The target is a recombinase family protein from Vagococcus.

Target sequence: MKIGIISEGYGEDSLELLVGCDEVIVLPFDKVSTNDFNLVIREHLADDIMIPSVEAIGLQLVQLLPSLKVVAEHDKILHFIQKDQSNLLSDDEYFFEIYHLALLEETIIKKRTVVSIRKAQEKGIVVGRPTIGSELIDKIYRLYNTEKKTIREIAFLCDVSIGTAFKYSKV

Starting minibinder sequence: SRRRVTISMSAMKALMRYTRGIDMRIVANINPDTGEVRVPLTLADPGDRDRLERAIRRARAEGRAVDRAAAQ

This is the structural model for those sequences.
Amino acid sequence: MKIGIISEGYGEDSLELLVGCDEVIVLPFDKVSTNDFNLVIREHLADDIMIPSVEAIGLQLVQLLPSLKVVAEHDKILHFIQKDQSNLLSDDEYFFEIYHLALLEETIIKKRTVVSIRKAQEKGIVVGRPTIGSELIDKIYRLYNTEKKTIREIAFLCDVSIGTAFKYSKV
Amino acid sequence: SRRRVTISMSAMKALMRYTRGIDMRIVANINPDTGEVRVPLTLADPGDRDRLERAIRRARAEGRAVDRAAAQ
Repeated sequence: MKIGIISEGYGEDSLELLVGCDEVIVLPFDKVSTNDFNLVIREHLADDIMIPSVEAIGLQLVQLLPSLKVVAEHDKILHFIQKDQSNLLSDDEYFFEIYHLALLEETIIKKRTVVSIRKAQEKGIVVGRPTIGSELIDKIYRLYNTEKKTIREIAFLCDVSIGTAFKYSKV
Repeated sequence: SRRRVTISMSAMKALMRYTRGIDMRIVANINPDTGEVRVPLTLADPGDRDRLERAIRRARAEGRAVDRAAAQ
């Protein structure tokens, strides 16, 4: 089947681009999350998945990454109809460009987190220092920003204080 | 609980705005020849039924107004 995916709040003006789809799945505004998008993607891995544009879903590139990965692992792609400045790219080329950019964004975020901790530690001669390692900080960040866990859930899952979970969820 | 509506493209765009905050599955089937949209809706919470019915009525009214203006 040809399945369209679009989000409330982000993609209404692009709905016409999905006219050729057999079905269009509309993500409700409160269901625009990494996990909800991934669930819809996994339900439709056997289908041709059509998306009006990257911005029509309402997720940051790094938040798309779990879905991009599972699609690629099944030897499939997502078909983005509007490619903006990359209109000359094929659907395959554009999908892997988006996937590469999502990976770069993840790398940049991880690097910025490490540098931020290092700067705080250098200032810790005056005020306290972080007590957790970079691997756990990365986990806290992903749980909040990619998996959309609450601060209280993260504190429990990572065995850290609510303050620590809050501090590192926003890096 | 399931709800099915057939609405114009203009009404569908409005519906996507007026159903914000309602936990439901929205599926749309767009007729490529007429632009009419068949929308099976599945509510997660039966308590949201009144909100959904209000959103549908508002979306249909807005769609009719938009379509009427375009015909003039």

All structures and binding outcomes described here are computed predictions, and none comes from an experiment.

The first step makes two mutations in the starting binder, N29R in its second strand and R49M in its second helix, and predicted affinity rises. Asn29 donates a hydrogen bond to the backbone of target Asp22, whereas the longer, positively charged Arg29 lies against target Glu23 and forms a salt bridge with it. Position 49 has no lasting contact with the target before or after. The salt bridge is a plausible source of the gain, although the two mutations are not tested apart. This variant becomes the reference, the best design so far and the basis for the next step.

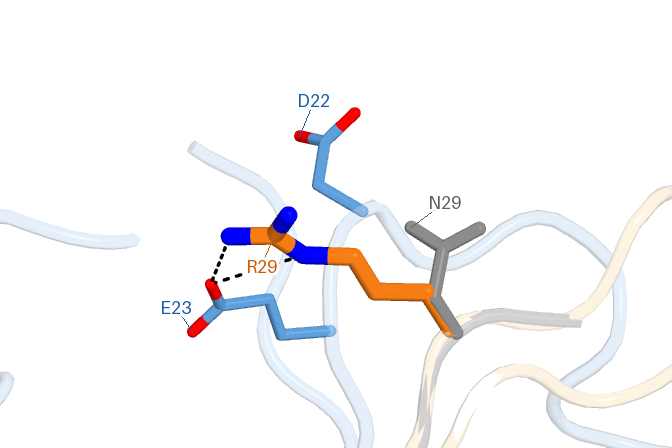
N29R beside target Asp22 and Glu23, with the old side chain in gray, the new one in orange and the target's residues in blue. Dashes in these pictures mark polar contacts in a single prediction; the description keeps to bonds found in a majority of the models.

Next come M16Q in the first helix and I30E in the second strand, which together are predicted to destabilize the complex severely. In the reference, binder Met16 nestles among target Ile6, Glu8, Glu12 and Val26, and binder Ile30 rests against target Leu15 and Val19. The variant cannot be placed on the target with confidence, so its contacts are unknown. Putting an amide and a charge at two hydrophobic contacts probably costs too much, and the reference stays.

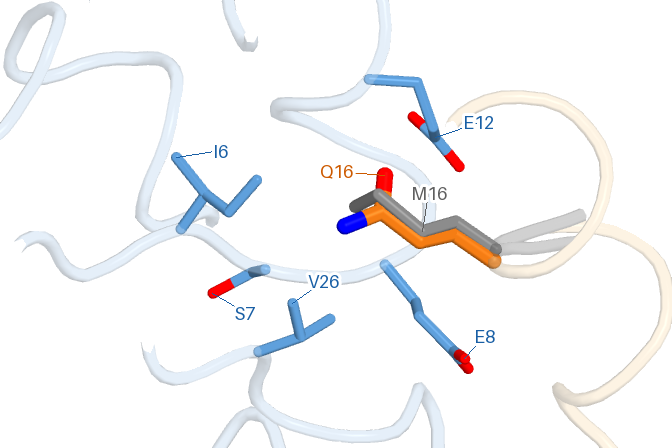
M16Q near target Ile6, Glu8, Glu12 and Val26, with the variant overlaid on the earlier pose.

T19G and R20M, both in the loop after the first helix, are predicted to strengthen binding. Binder Thr19 hydrogen-bonds to target Glu8, which Gly19 only grazes. Binder Arg20 leans on target Phe29, while Met20 lies against Glu8 instead. Losing a hydrogen bond is evidently tolerable here, perhaps because glycine lets the loop settle differently or because methionine fits better. Both mutations enter the reference.

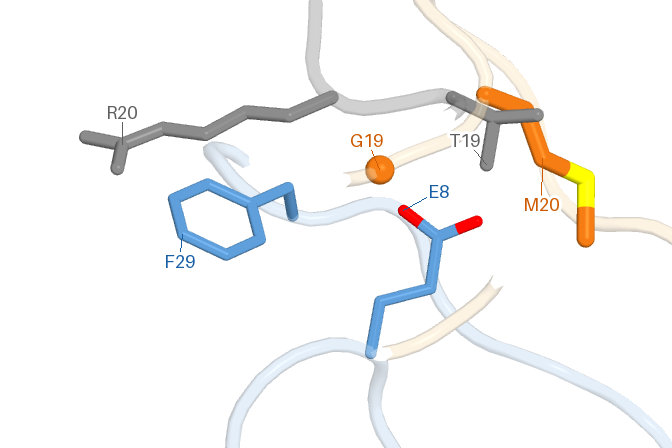
T19G and R20M near target Glu8 and Phe29, with the old binder overlaid on the new pose.

With G19Y in that loop and I26L in the second strand, predicted affinity falls sharply. Binder Gly19 has only a glancing contact with target Glu8, but binder Ile26 makes a backbone hydrogen bond with target Val26, pairing the strands of the two proteins. No reliable arrangement emerges for the variant. Tyrosine may crowd the loop, or leucine may support the strand less well than β-branched isoleucine. Neither is kept.

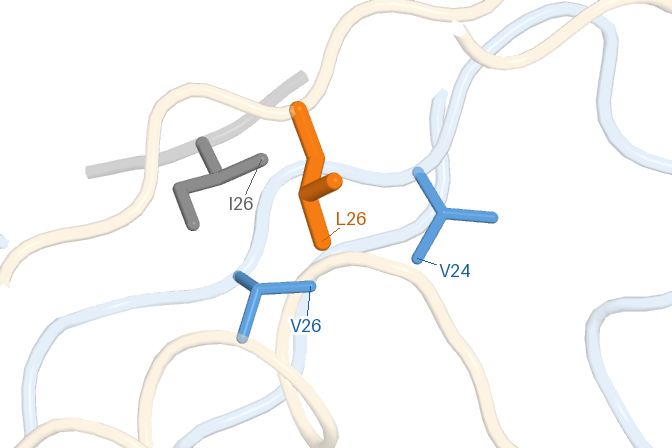
I26L beside target Val24 and Val26, with the variant overlaid on the earlier pose.

The fifth step, R25L with A28D in the second strand, is predicted to weaken binding. Binder Arg25 touches target Ile25 and Val40 and forms a salt bridge with Glu43. Leu25 gives these up and takes over the backbone hydrogen bond to target Val26 from binder Ile26. Binder Ala28 has a backbone hydrogen bond to target Val24, whereas Asp28 lacks it and sits near the like charge of target Glu23.

The strand seems to have slipped. Binder Met24 now meets target Ile25, Leu27 and Pro28, while binder Val27 and Arg29 lose their contact and salt bridge, respectively, with target Glu23. The reference is unchanged.

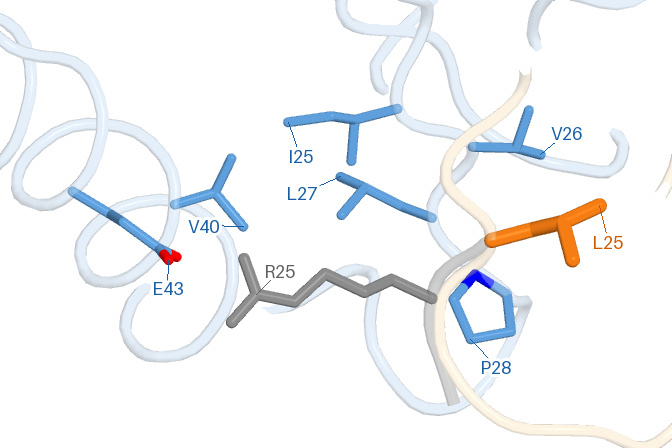
R25L among target Ile25, Val26, Leu27, Pro28, Val40 and Glu43.

Pairing K13H in the first helix with R25Q in the second strand makes predicted affinity fall steeply. Binder Lys13 lies along target Glu12, Asp13 and Leu15 and forms a salt bridge with Glu16, but His13 retains only the contacts with Glu12 and Leu15. Gln25 holds none of Arg25's contacts, including the bridge to target Glu43. Removing two positive charges from an acidic surface is a likely cause, and the variant is dropped.

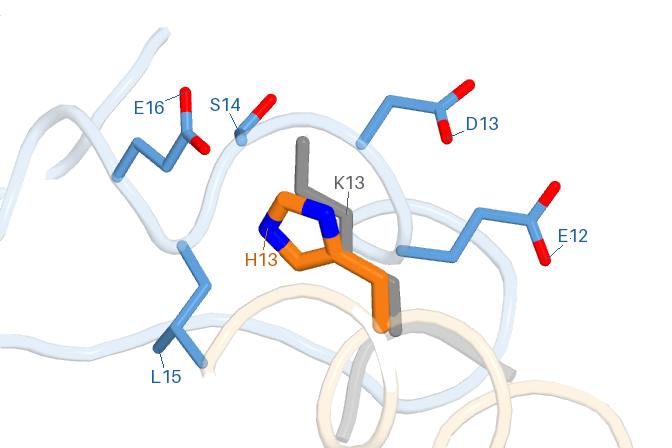
K13H beside target Glu12, Asp13, Leu15 and Glu16.

I26V and A28R, both in the second strand, are predicted to destabilize the complex greatly. Binder Ile26 and Ala28 supply the backbone hydrogen bonds to target Val26 and Val24, and the variant has no dependable placement. Side chains can affect backbone pairing: arginine may be too large to let the strands meet, or valine may fill too little space. The reference keeps its residues.

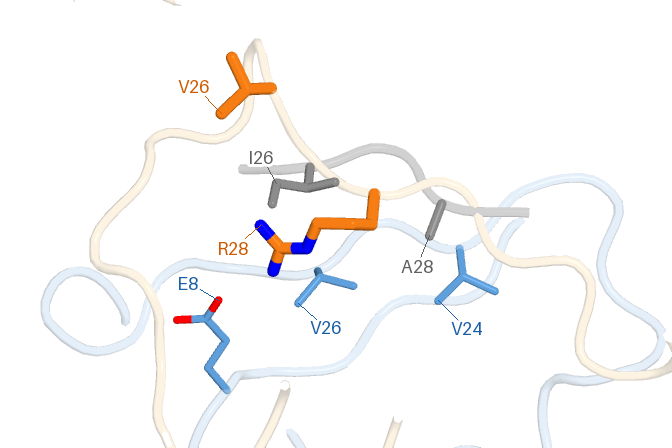
I26V and A28R near target Glu8, Val24 and Val26, with the variant overlaid on the earlier pose.

For R17Y in the first helix and I30D in the second strand, the prediction is much weaker binding. Binder Arg17 forms salt bridges with target Glu12 and Asp13, and binder Ile30 covers target Leu15, Leu18, Val19 and Val24. The variant's position is uncertain, but tyrosine cannot supply the positive charge and aspartate is poorly suited to a greasy patch. Both are discarded.

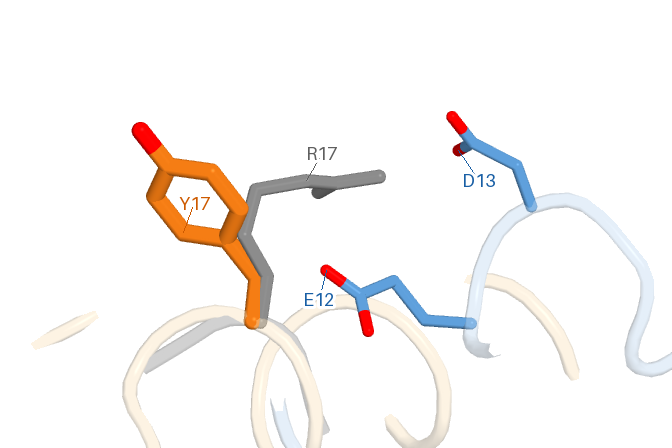
R17Y beside target Glu12 and Asp13.

The ninth step tries M16Q alone, and predicted affinity falls a long way. From the first helix, binder Met16 reaches target Ile6, Glu8, Glu12, Leu15 and Val26, and makes a backbone hydrogen bond with Gly9. With glutamine there is again no trustworthy model of the complex, so this mutation is enough to account for the loss in the second step. The two side chains are similar in length, which suggests that hydrophobic character is what matters. Met16 stays.

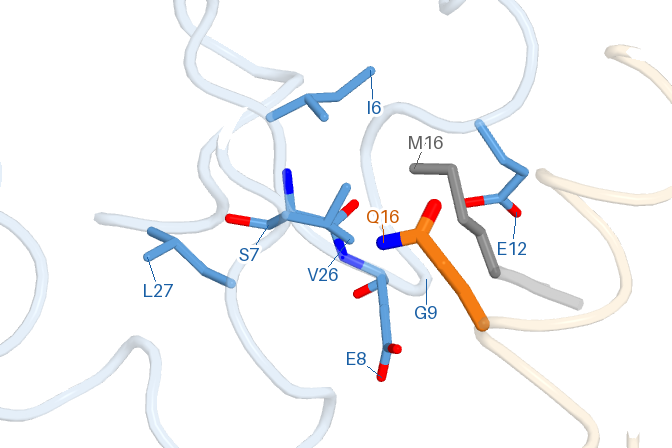
M16Q amid target Ile6, Glu8, Gly9, Glu12 and Val26, with the variant overlaid on the earlier pose.

M24Q and I30L, at opposite ends of the second strand, leave predicted affinity essentially level. Binder residue 24 only brushes target Pro28 in either form, and Leu30 covers the same target Leu15, Leu18, Val19 and Val24 as Ile30. This patch seems to accept either aliphatic shape. With no clear gain, the reference stands.

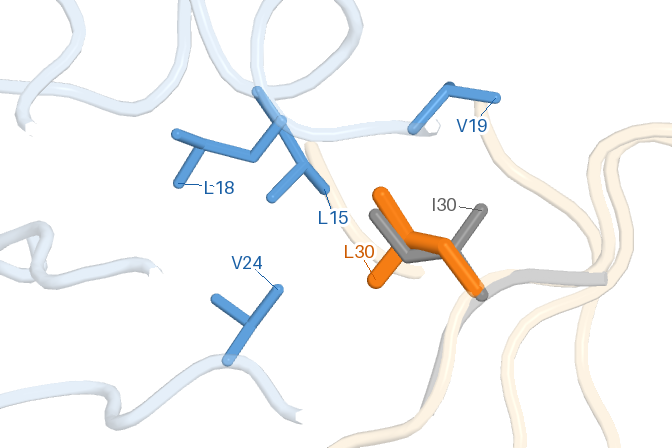
I30L against target Leu15, Leu18, Val19 and Val24.

M24L in the second strand and P40T in the third are predicted to stabilize the complex. Where binder Met24 skims target Pro28, Leu24 makes a hydrogen bond through its backbone to target Lys31. Binder Ile26 gains contact with Pro28, although binder Asp23 comes near the like charge of target Asp30. Residue 40 makes no consistent target contact in either form. The strand may sit more snugly, but the credit cannot be divided, and both mutations are carried forward.

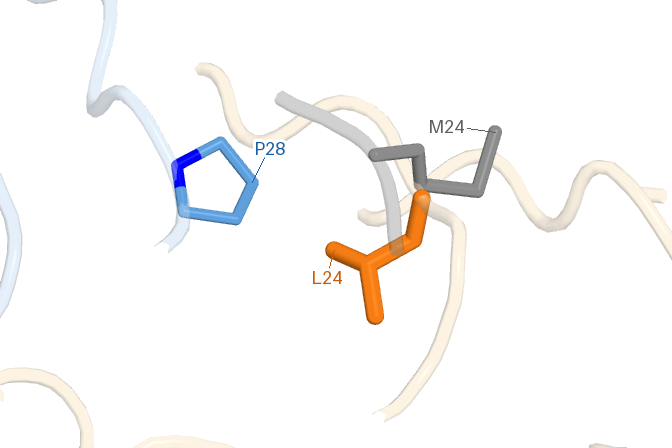
M24L beside target Pro28.

After R17L in the first helix and A28G in the second strand, predicted affinity falls heavily. Leucine cannot replace binder Arg17's salt bridges to target Glu12 and Asp13, and glycine may loosen the strand where binder Ala28 pairs with target Val24. These are inferences, since the variant adopts no convincing bound position. It is set aside.

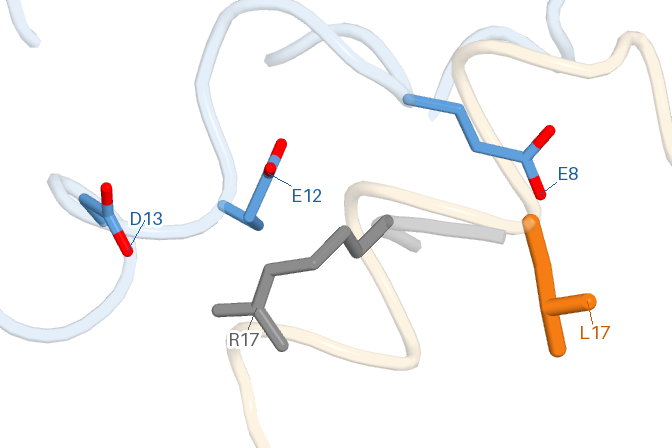
R17L near target Glu8, Glu12 and Asp13, with the variant overlaid on the earlier pose.

L41F, a single mutation in the third strand, is predicted to strengthen binding. Neither leucine nor phenylalanine stays in touch with the target, and binder Arg29 stops resting against target Glu23. The contacts do not explain the gain, though an effect on the binder's own fold is possible. Phe41 joins the reference.

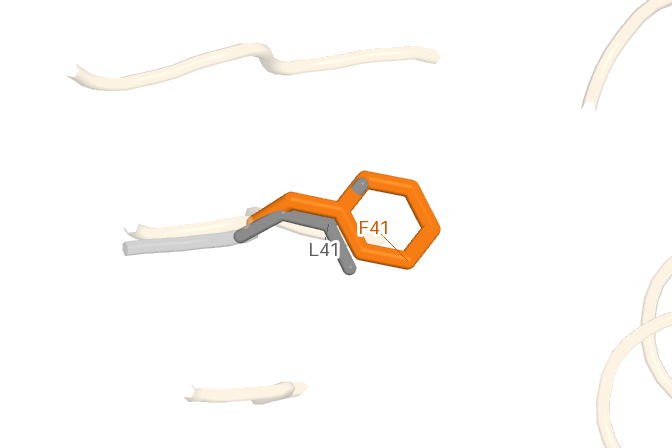
L41F, with no target residue close enough to be drawn.

Combining M12Y in the first helix with P32M in the loop after the second strand is predicted to weaken binding substantially. Binder Met12 sits against target Leu15, whereas Tyr12 only grazes target Val26. Binder Pro32 hardly reaches target Val19, but Met32 spreads over target Cys21, Asp22, Glu23 and Val24, with a backbone hydrogen bond to Asp22. The whole binder sits differently, so these new contacts belong to another, less favorable arrangement. The reference is retained.

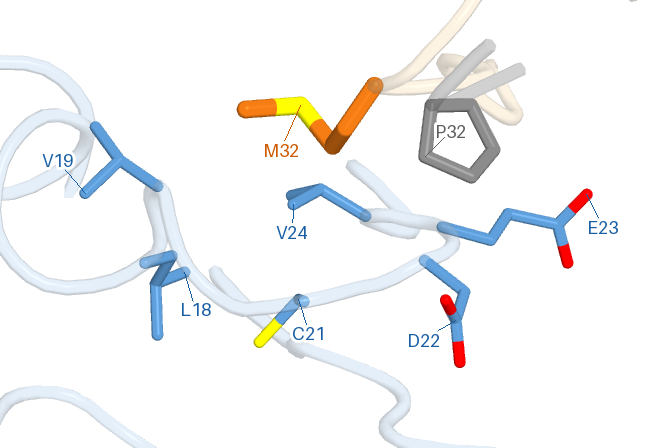
P32M near target Val19, Cys21, Asp22, Glu23 and Val24, with the old binder overlaid on the new pose.

With M16R in the first helix, predicted affinity falls markedly. Of Met16's broad set of target contacts, Arg16 keeps only Glu8, and neighboring binder Arg17 loses its close fit against target Glu12 and its salt bridge to Asp13. As with glutamine, a polar end group seems unable to replace methionine against target Ile6, Leu15 and Val26, even with acidic residues nearby. The mutation is not adopted.

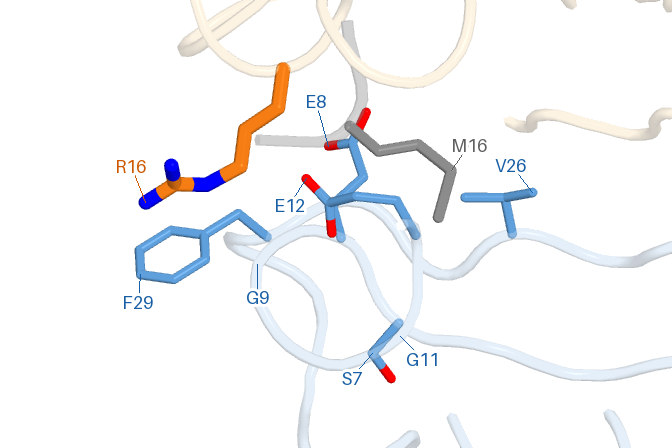
M16R near target Glu8, Gly9, Glu12 and Val26.

R29K in the second strand makes no appreciable difference to predicted affinity. In the current reference, binder Arg29 only brushes target Cys21 and Asp22, and Lys29 adds a hydrogen bond to the backbone of Cys21. Either long, basic side chain appears acceptable at this edge, and Arg29 remains.

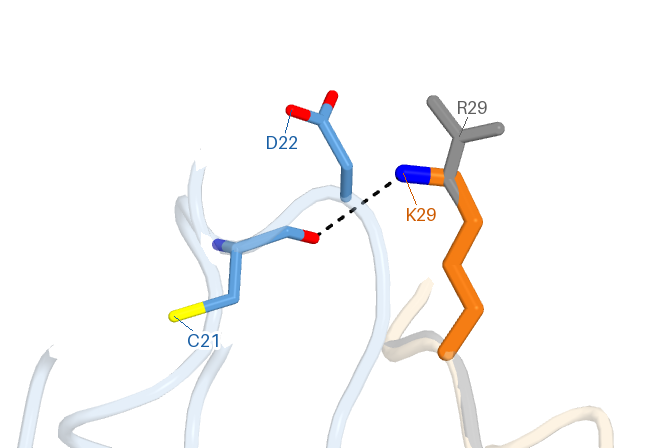
R29K beside target Cys21 and Asp22.

The best design overall is the reference from the thirteenth step, which carries T19G, R20M, M24L, N29R, P40T, L41F and R49M. Its interface is modelled with confidence, and it is predicted to bind far more strongly than the starting design.

Final sequence: SRRRVTISMSAMKALMRYGMGIDLRIVARINPDTGEVRVTFTLADPGDMDRLERAIRRARAEGRAVDRAAAQ

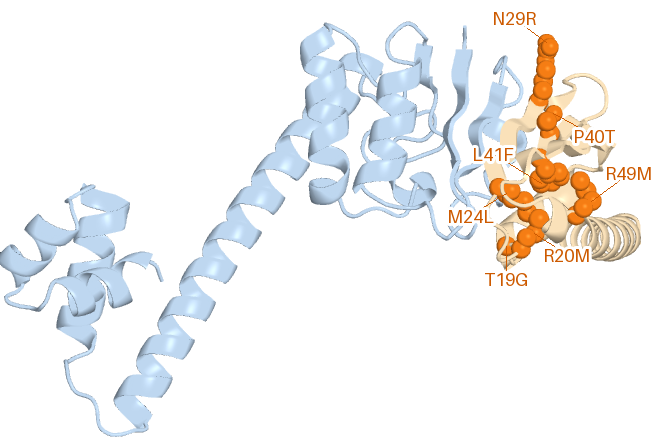
The whole final complex, with the target in pale blue, the binder in pale orange and the side chains that differ from the start as orange spheres.

Against this target, the predictions favor a helix and a strand that share a hydrophobic surface. On the binder's helix, Met16 has the clearest support, reaching target Ile6, Leu15 and Val26, while Met9 and Met12 also cover Leu15. On the strand, Ile26 and a small Ala28 pair with the backbone of target Val26 and Val24, and isoleucine or leucine at position 30 covers target Leu15, Leu18 and Val19.

Around this core, the predictions favor basic binder residues facing target acids: Lys13 with Glu16, Arg17 with Glu12 and Asp13, and Arg25, which reaches Glu43 in earlier references. Binder Asp23 pairs with target Lys31, and positions 24 and 29 allow some variety. The changes to avoid are polar or charged side chains at binder position 16 and, on the less certain evidence of paired mutations, acids at 30, replacements for Ile26 or Ala28, bulky aromatics at 12 or 19, and loss of the positive charges at 13, 17 and 25.